Mutational analysis of a nanobody designed against a viral head-tail joining protein

The target was a viral head-tail joining protein.

Target sequence: MSIFTDAQRKTTEKIQQYGGALRVVRTSPVDEVTGTGGVDTIVGSGKAIQTEYSTRAIDGDKIKVGDKRLLVEASVVLQEDDKVQFAGKIWTVKRIEELNLDGNTRIFAKVQVRA

Starting nanobody, numbered sequentially along the chain: EVQLQASGGGLVQAGGSLRLSCAASGSLFRMYTMAWYRQSPGKERELVAKSWDTDTEYADSVKGRFTISNDAAKNTVDLQMNSLKPEDTAVYYCNADLNGMYASSSEEDQVWGQGTQVTVSS

Predicted structure:
């Protein structure tokens, strides 16, 4: 067992213990001819912890007022512009920073989200 | 947001002891790596000790003399400094870092407390 696999386990345990449910939400395309689609479905799930950016970090450009940082367990796969349901709101993923020091073991992700 | 308040600095004779304490305000202290750094005049700030969960790391210059302890229930991290030497004289800073045990985070993911002066006289 590598130190990174151990770090992933410990980090996941903390996120599971202190975090809330996070769901990856995808909206189906709308067919303009038939009016079908536009339906939200949950395509992934896991746990995350919400934290706040410091006032110093909020620059109004990269990080805007109201942006939150989610600490997301390694099992959840996200991409920029995904929608996530967390804490009773729908958020858009703006940036993902994965901690993956050996290239093989995702320890957790720091995810900037915007409502 | 997490905010850090360090205390416990002061003047002590060589061979003496001090205990520094860092209290964190805000939520989610448990995810941060808590650390103590120090900076002497004319030198770069250097890591003294860091702690995450049950893992600790110490600078070689303080091993066996300093002990870091982390209490997630009280949101505190303490540095017990024993057998103090004049070369330990510095401003000591508390730090919280989301990646700290594994890699340094960018500045947006770090929090620094105000420094506390430790002066060790001969």
């Amino acid at each position: 067992m590598s130190i990174f696999t151990d770090a992933q386990r410990k980090t996941t345990e903390k996120i599971q213990q202190y975090g809330g449910a996070l769901r990856v939400v995808r909206t189906s395309p709308v067919d303009e001819v038939t009016g079908t689609g536009g339906v939200d479905t949950i395509v992934g799930s896991g746990k995350a912890i919400q934290t706040e950016y410091s006032t110093r970090a909020i620059d109004g450009d990269k990080i805007k007022v109201g942006d939150k940082r989610l600490l997301v367990e390694a099992s959840v796969v996200l991409q920029e512009d995904d929608k996530v349901q967390f804490a009773g709101k729908i958020w858009t993923v703006k940036r993902i920073e994965e901690l993956n020091l050996d290239g093989n073991t995702r320890i957790f992700a720091k995810v900037q989200v915007r409502a | 947001e997490v905010q850090l308040q360090a205390s416990g600095g002061g003047l002590v004779q060589a061979g003496g002891s001090l205990r520094l304490s860092c209290a964190a305000s805000g939520s989610l202290f448990r995810m941060y790596t808590m650390a103590w750094y120090r900076q002497s005049p004319g030198k770069e700030r250097e890591l003294v000790a860091k702690s995450w969960d049950t893992d600790t790391e110490y600078a070689d210059s303080v091993k066996g003399r300093f002990t870091i302890s982390n209490d997630a229930a009280k949101n505190t991290v303490d540095l017990q400094m024993n057998s103090l030497k004049p070369e330990d004289t510095a401003v000591y800073y508390c730090n919280a870092d989301l990646n700290g045990m594994y890699a340094s985070s960018s500045e947006e993911d770090q929090v620094w407390g105000q420094g506390t002066q430790v002066t060790v006289s001969s």

All structures and binding effects described here were predicted by computation, and none was measured.

Step 1. Asn99Met + Ser105Tyr, both in the binder's CDR3 loop, gave a poorer predicted binder than the starting design, which remained the incumbent. Asn99 had hydrogen-bonded to target Lys110 and rested against target Leu99, whereas Ser105 had only grazed Lys110. The variant could not be placed reliably on the target. Methionine cannot replace the amide's hydrogen bond, which may explain the loss, although the bulk of Tyr105 could also have contributed.

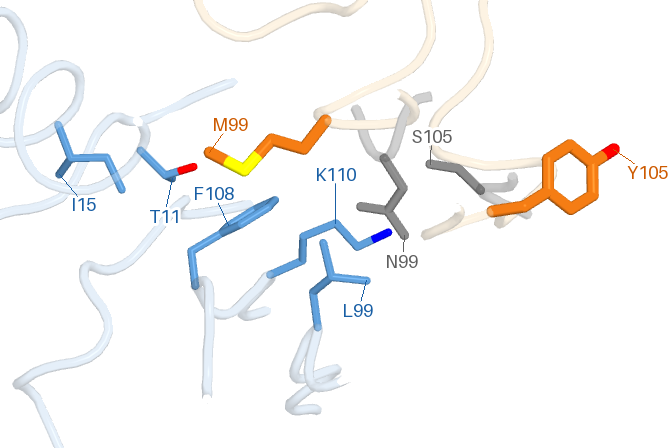
Asn99Met + Ser105Tyr overlaid on the earlier pose near target Leu99, Phe108 and Lys110, with old side chains gray, new ones orange and target residues blue. Only one of the repeated predictions is pictured each time, with dashes for its possible hydrogen bonds; only those that persist from model to model count as bonds in the text.

Step 2. Arg30Leu, in CDR1, was predicted to be about neutral, and the incumbent was kept. Arg30 had both hydrogen-bonded to target Tyr18 and packed against it. Leucine preserved the packing without the hydrogen bond, suggesting that neither this bond nor the positive charge added much at position 30.

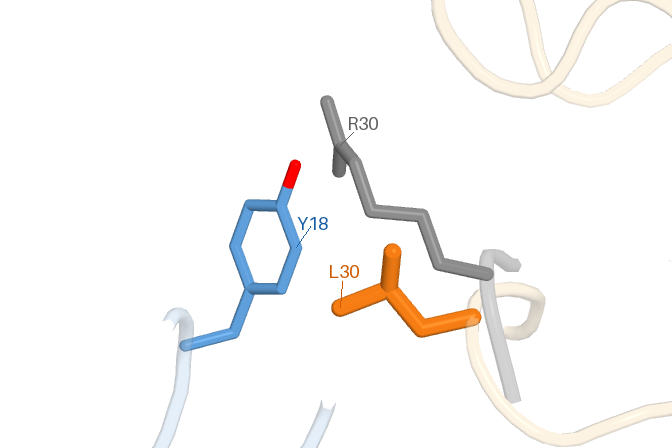
Arg30Leu beside target Tyr18.

Step 3. The predicted effect of Tyr32Arg, in CDR1, was strongly negative. Tyr32 had formed a hydrogen bond with target Arg69, and no dependable binding geometry emerged for the variant. Replacing that arginine's partner with a second arginine probably exchanged a favorable polar contact for repulsion between positive charges.

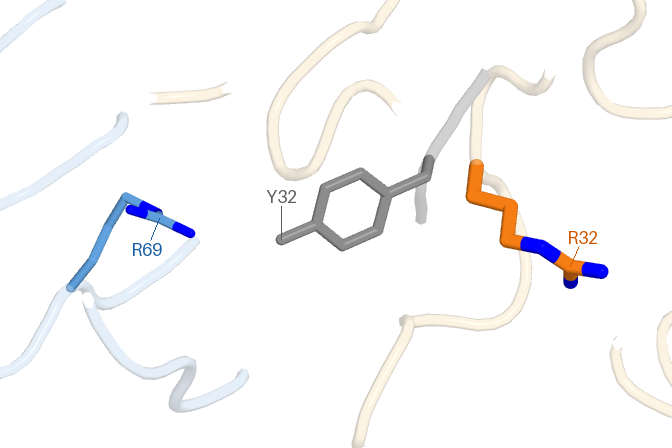
Tyr32Arg overlaid on the earlier pose, with target Arg69.

Step 4. Asp53Glu + Asn99Tyr lowered predicted affinity sharply. In the incumbent, Asp53 of CDR2 lay against target Lys14 and formed a salt bridge with it, while Asn99 hydrogen-bonded to target Lys110. Glutamate keeps the charge but carries it farther out, and tyrosine puts a large ring in place of a compact amide. Either could have disturbed a closely spaced polar contact, but the variant's placement was uncertain and the two effects could not be separated.

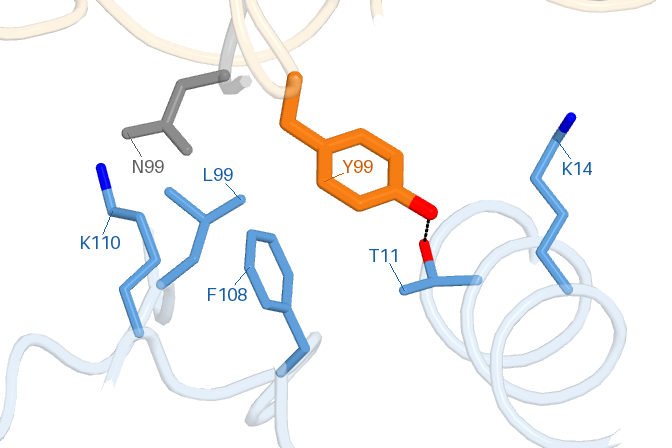
Asn99Tyr with target Leu99, Phe108 and Lys110.

Step 5. Arg30Ser + Leu98Phe was predicted to be deleterious. Arg30 had contacted target Tyr18, and Leu98 of CDR3 had sat among target Arg69, Leu71 and Lys110. The variant yielded no trustworthy model of the complex. Because position 30 had tolerated the loss of arginine in step 2, the phenylalanine was the likelier cause, though this pair alone could not establish that.

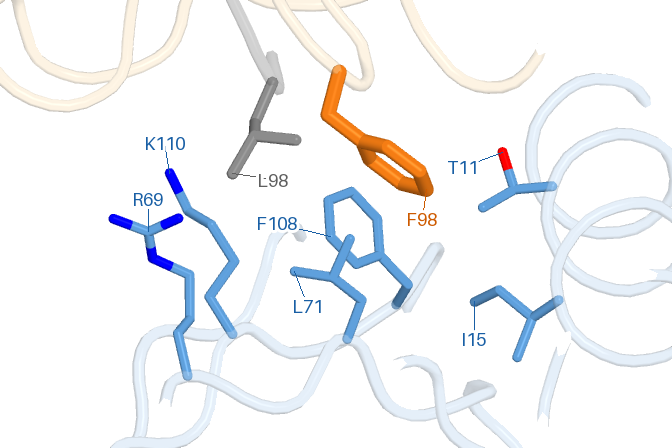
Leu98Phe among target Arg69, Leu71, Phe108 and Lys110.

Step 6. Tyr102Asp, in CDR3, produced a much poorer predicted binder. The tyrosine had covered target Ala7 and Leu99, both nonpolar, and the variant lacked a well-defined position on the target. Aspartate offers little surface for packing and is costly to remove from water, so it was probably ill suited to this hydrophobic patch.

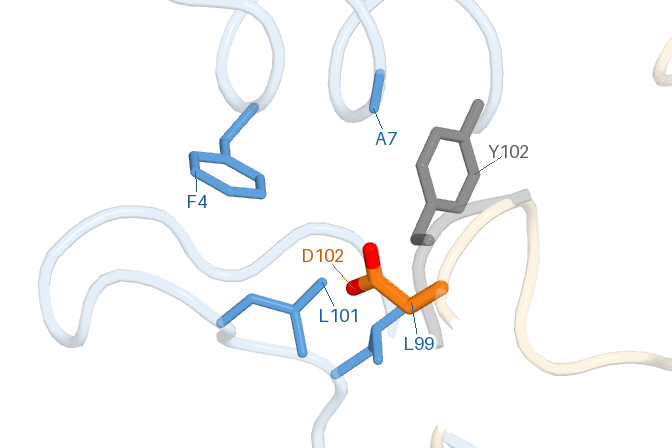
Tyr102Asp overlaid on the earlier pose, with target Phe4, Ala7, Leu99 and Leu101.

Step 7. With Leu98Phe alone, predicted affinity was lower than the incumbent's. This mutation was therefore sufficient for a loss like that in step 5. Leucine had fitted against target Leu71 and the long side chains of target Arg69 and Lys110. A larger, rigid ring may not suit that space despite being hydrophobic, although the variant's contacts could not be assigned with confidence.

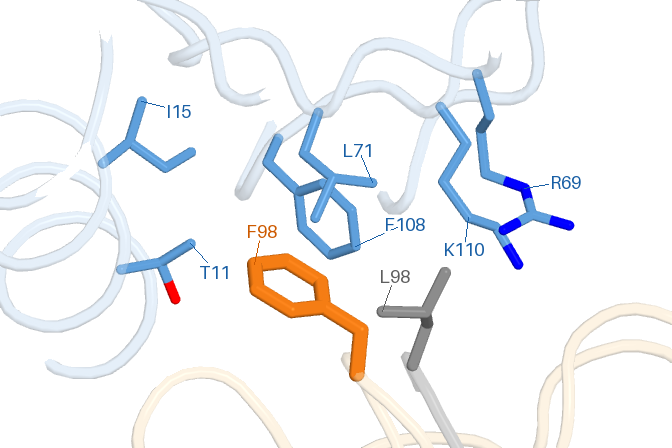
Leu98Phe with target Ile15, Arg69, Leu71 and Lys110.

Step 8. Ala103Met, in CDR3, had a negative predicted effect. Alanine had touched target Leu101, and methionine kept that contact while also reaching target Leu99. The contacts did not explain the loss, and added hydrophobic packing was evidently no guarantee of a better prediction.

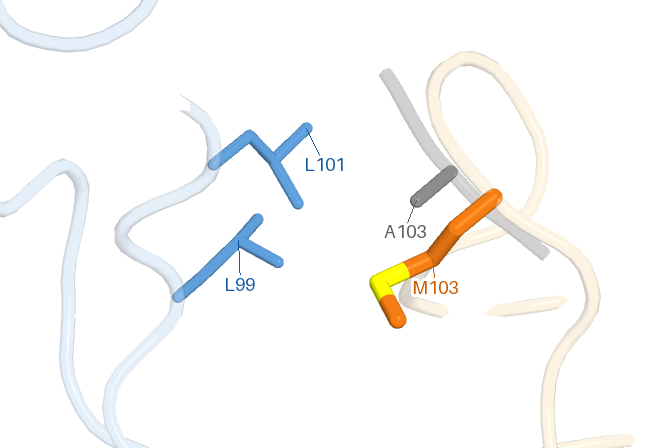
Ala103Met beside target Leu99 and Leu101.

Step 9. Thr54Phe, in CDR2, was predicted to be strongly deleterious. Thr54 had made only glancing contact with target Lys10, and the variant had no reliable docked arrangement. Its binder neighbors Asp53 and Asp55 had formed salt bridges with target Lys14 and Lys10, respectively, so a bulky ring between them may have disrupted the loop that presented both charges.

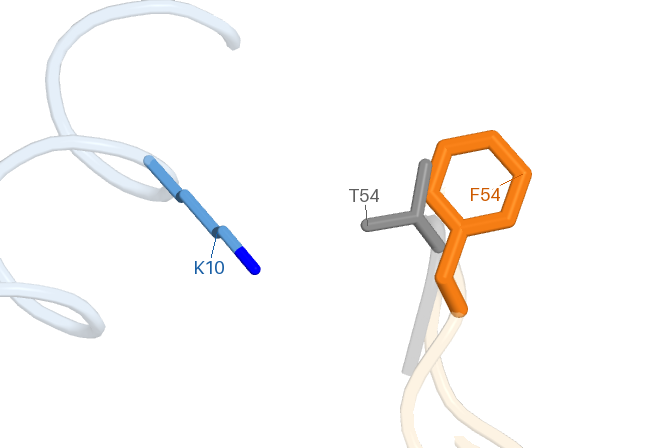
Thr54Phe near target Lys10.

Step 10. Predicted affinity was far lower for Leu28Tyr + Leu98Thr. Leu28 of CDR1 had leaned on target Ile49, and Leu98 on target Arg69, Leu71 and Lys110. The new contacts were unresolved. The shorter, more polar threonine may have underfilled the site at position 98, but a penalty from the larger Tyr28 could not be excluded.

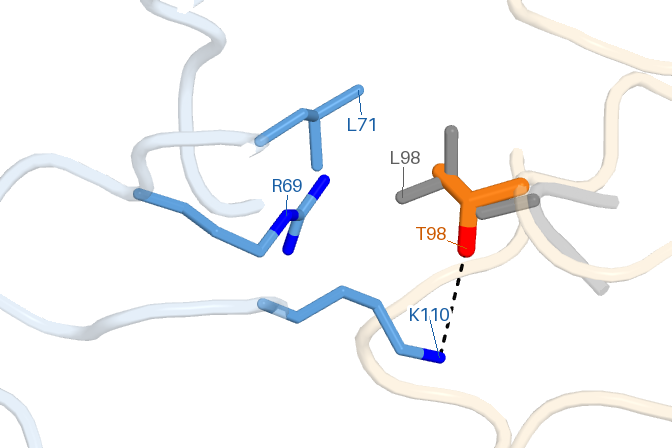
Leu98Thr with target Arg69, Leu71 and Lys110.

Step 11. The Tyr32Lys + Leu98Phe variant was a much poorer predicted binder. Both original residues had contacted target Arg69, and the modelled complex became unreliable once they were replaced. The loss exceeded that for Leu98Phe alone, implying a further cost from Lys32. As in step 3, the tyrosine's hydrogen bond was removed and a positive charge introduced near a target arginine.

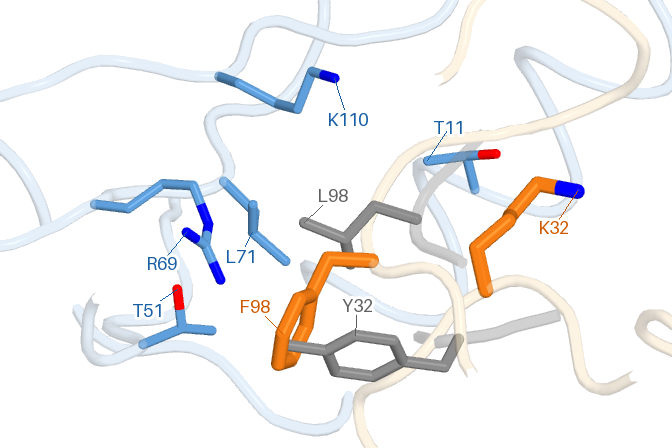
Tyr32Lys + Leu98Phe overlaid on the earlier pose, with target Thr51, Arg69, Leu71 and Lys110.

Step 12. Tyr102Trp was predicted to be beneficial, and the variant became the incumbent. Tryptophan retained the tyrosine's contacts with target Ala7 and Leu99 and extended to target Thr11, one helical turn from Ala7. The broader indole ring probably covered this largely nonpolar surface more completely, an interpretation consistent with the poor result for aspartate in step 6.

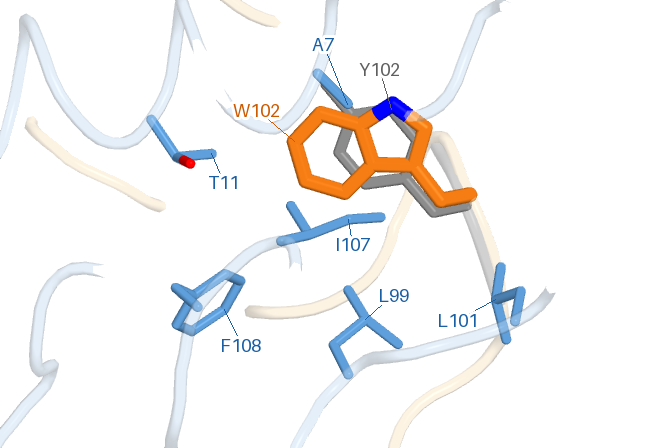
Tyr102Trp with target Ala7, Thr11, Leu99 and Leu101.

Step 13. For Leu98Arg + Trp102Tyr, the predicted effect was strongly negative. The pair removed the tryptophan that had reached target Thr11, and the variant could not be positioned with any certainty. Reversal of step 12 alone seemed insufficient for so large a loss. Arg98 probably added to it by bringing a positive charge to where leucine had lain against target Arg69, Leu71 and Lys110.

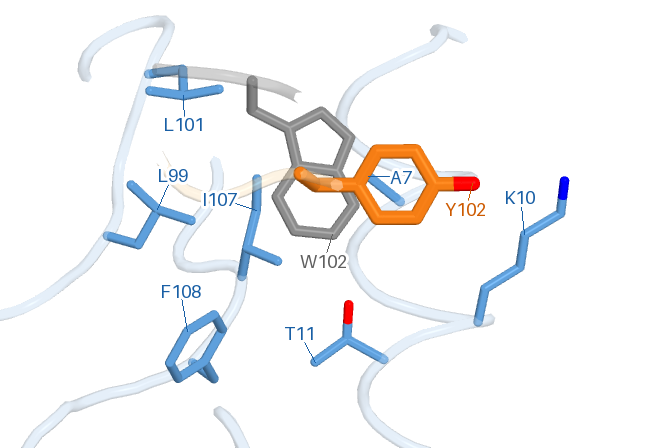
Trp102Tyr with target Ala7, Lys10, Thr11 and Leu99.

Step 14. Ser105Thr lowered predicted affinity. Serine had only brushed target Lys110, and threonine made no persistent contact. Elsewhere, binder Asp53 gained packing against target Lys10 and binder Trp102 against target Leu101. However, binder Tyr32 lost its hydrogen bond to target Arg69, and binder Leu98 its contact with target Lys110. The branched side chain may have shifted CDR3, trading more useful contacts for lesser ones.

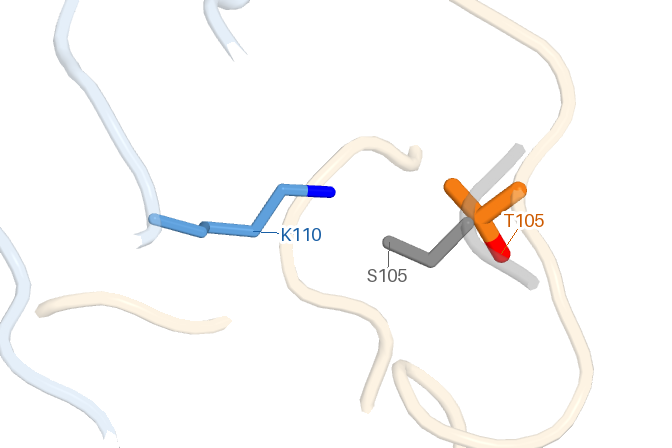
Ser105Thr near target Lys110.

Step 15. Thr54Ile + Asp109Ser was predicted to be highly deleterious. Asp109 of CDR3 had formed salt bridges with target Arg69 and Lys110, despite lying near the like-charged target Glu97, while Thr54 had scarcely reached target Lys10. No convincing complex was obtained. Loss of the salt bridges was a plausible cause, but isoleucine could also have contributed, given the result of enlarging position 54 in step 9.

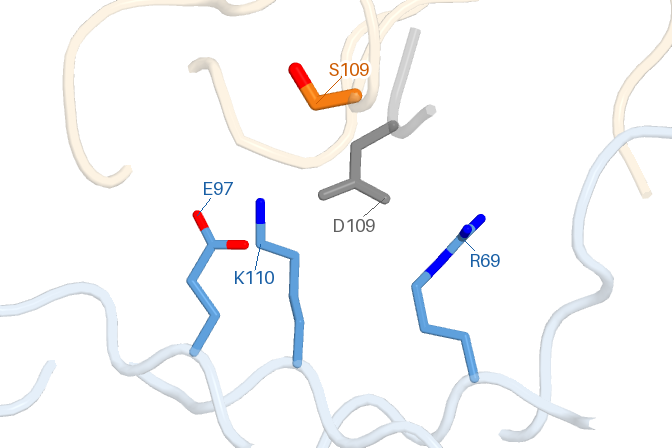
Asp109Ser overlaid on the earlier pose, with target Arg69, Glu97 and Lys110.

Step 16. Leu28Arg + Arg30Ser gave a much better predicted binder, and both mutations joined Trp102 in the new incumbent. In the preceding incumbent, Leu28 had no longer held a stable contact with the target. Arg28 hydrogen-bonded to the backbone of target Tyr18 and lay against target Ile49, while Ser30 maintained the packing on Tyr18. Binder Val2 also gained contacts with target Glu52 and Ser54, and binder Ser27 a hydrogen bond to the Glu52 backbone, although binder Met31 lost contact with Ile49. Arginine's long aliphatic stem and hydrogen-bonding tip appeared to suit the site, but neither mutation was tested alone, so the gain belonged to the pair.

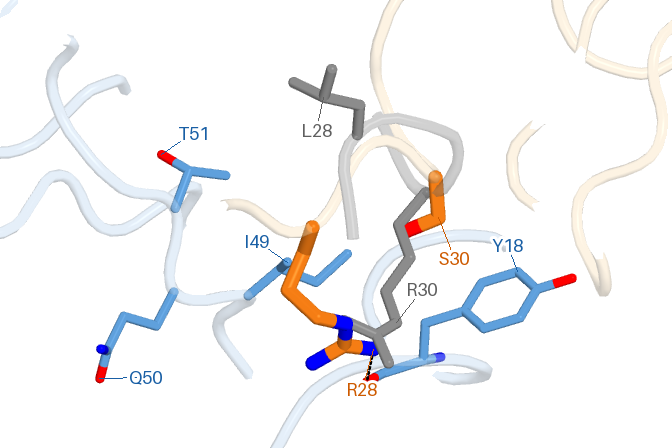
Leu28Arg + Arg30Ser with target Tyr18, Ile49, Gln50 and Thr51, the earlier binder overlaid on the new pose.

Step 17. Predicted affinity fell steeply with Ser30Arg + Leu98Met. Ser30 had rested on target Tyr18, and Leu98 on target Arg69, Leu71 and Lys110; the variant's binding mode was undetermined. The restored Arg30 might have crowded or repelled the binder's own Arg28, and flexible methionine might have fitted less well than branched leucine. Their contributions were not separable.

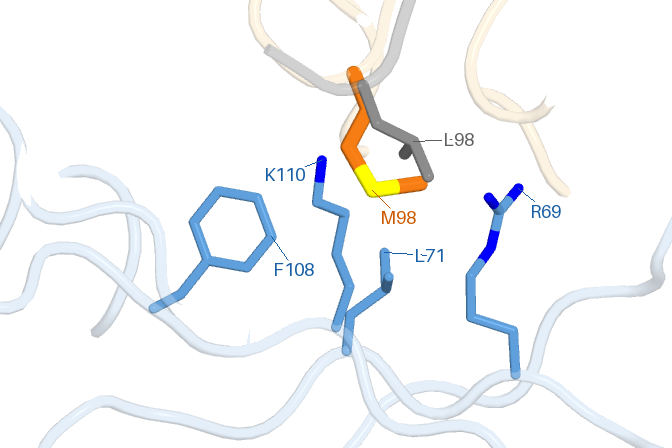
Leu98Met among target Arg69, Leu71, Phe108 and Lys110.

Step 18. Thr54Ser + Glu108Asp had a large negative predicted effect. Position 54 made no consistent target contact before or after. Glu108 of CDR3 had formed salt bridges with target Lys62 and Arg95 and packed against target Ile63, whereas Asp108 merely skimmed target Ala57, Ile63 and Arg69. Binder Val2 also lost its packing on target Glu52 and Ser54, as did binder Ser27 on Glu52. Aspartate was probably too short to reach the basic residues, though an indirect effect of Ser54 remained possible.

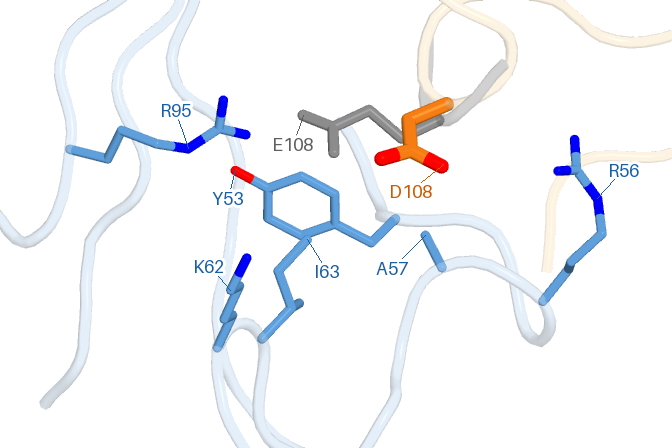
Glu108Asp with target Ala57, Lys62, Ile63 and Arg95.

Step 19. Tyr32Gly was predicted to be severely deleterious. It removed the side chain that had hydrogen-bonded to target Arg69 and left the binder without a credible modelled orientation. Because glycine adds no charge, repulsion was unlikely to be the whole explanation in steps 3 and 11. The common factor was loss of the tyrosine itself.

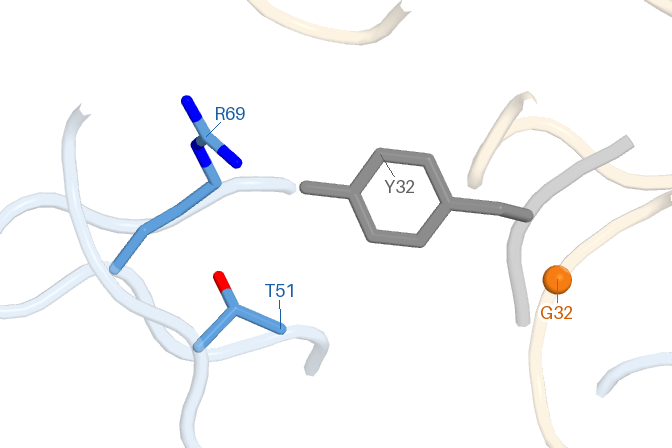
Tyr32Gly with target Thr51 and Arg69.

The best design was the incumbent from step 16, carrying Leu28Arg + Arg30Ser + Tyr102Trp. It was a far better predicted binder than the starting nanobody, and its interface was modelled with confidence.

Final sequence: EVQLQASGGGLVQAGGSLRLSCAASGSRFSMYTMAWYRQSPGKERELVAKSWDTDTEYADSVKGRFTISNDAAKNTVDLQMNSLKPEDTAVYYCNADLNGMWASSSEEDQVWGQGTQVTVSS

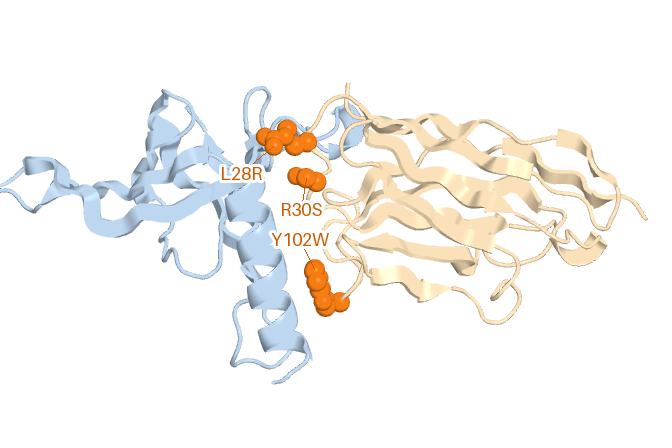
The final complex, with the target pale blue, the binder pale orange and the side chains of Arg28, Ser30 and Trp102 as orange spheres.

Against this target, the predictions favored closely fitted hydrophobic residues, accompanied by acidic side chains facing the target's lysines and arginines. Binder position 102 called for a large aromatic, with tryptophan the best tested, over target Ala7, Thr11 and Leu99. Leucine was preferred at 98, against target Arg69, Leu71 and Lys110, and tyrosine at 32, as a hydrogen-bond partner for Arg69. In CDR1, Arg28 together with Ser30 was favored beside target Tyr18 and Ile49. Binder Met31 and Trp52 packed against the target helix bearing Thr11 and Lys14, but were never varied.

The favored design also kept its polar pairings: binder Asp53 and Asp55 with target Lys14 and Lys10, Asn99 with target Lys110, the long Glu108 with target Lys62 and Arg95, and Asp109 with target Arg69 and Lys110. Support for these was less direct, since Asp55 was untested and the others were changed only in pairs. The predictions argued against replacing Tyr32 or Leu98, particularly with positive residues near target Arg69, against placing an acid at 102, and probably against shortening Glu108. They also favored leaving Thr54, Ala103 and Ser105 small, because the larger side chains tried there lowered predicted affinity even though the original residues made little contact with the target.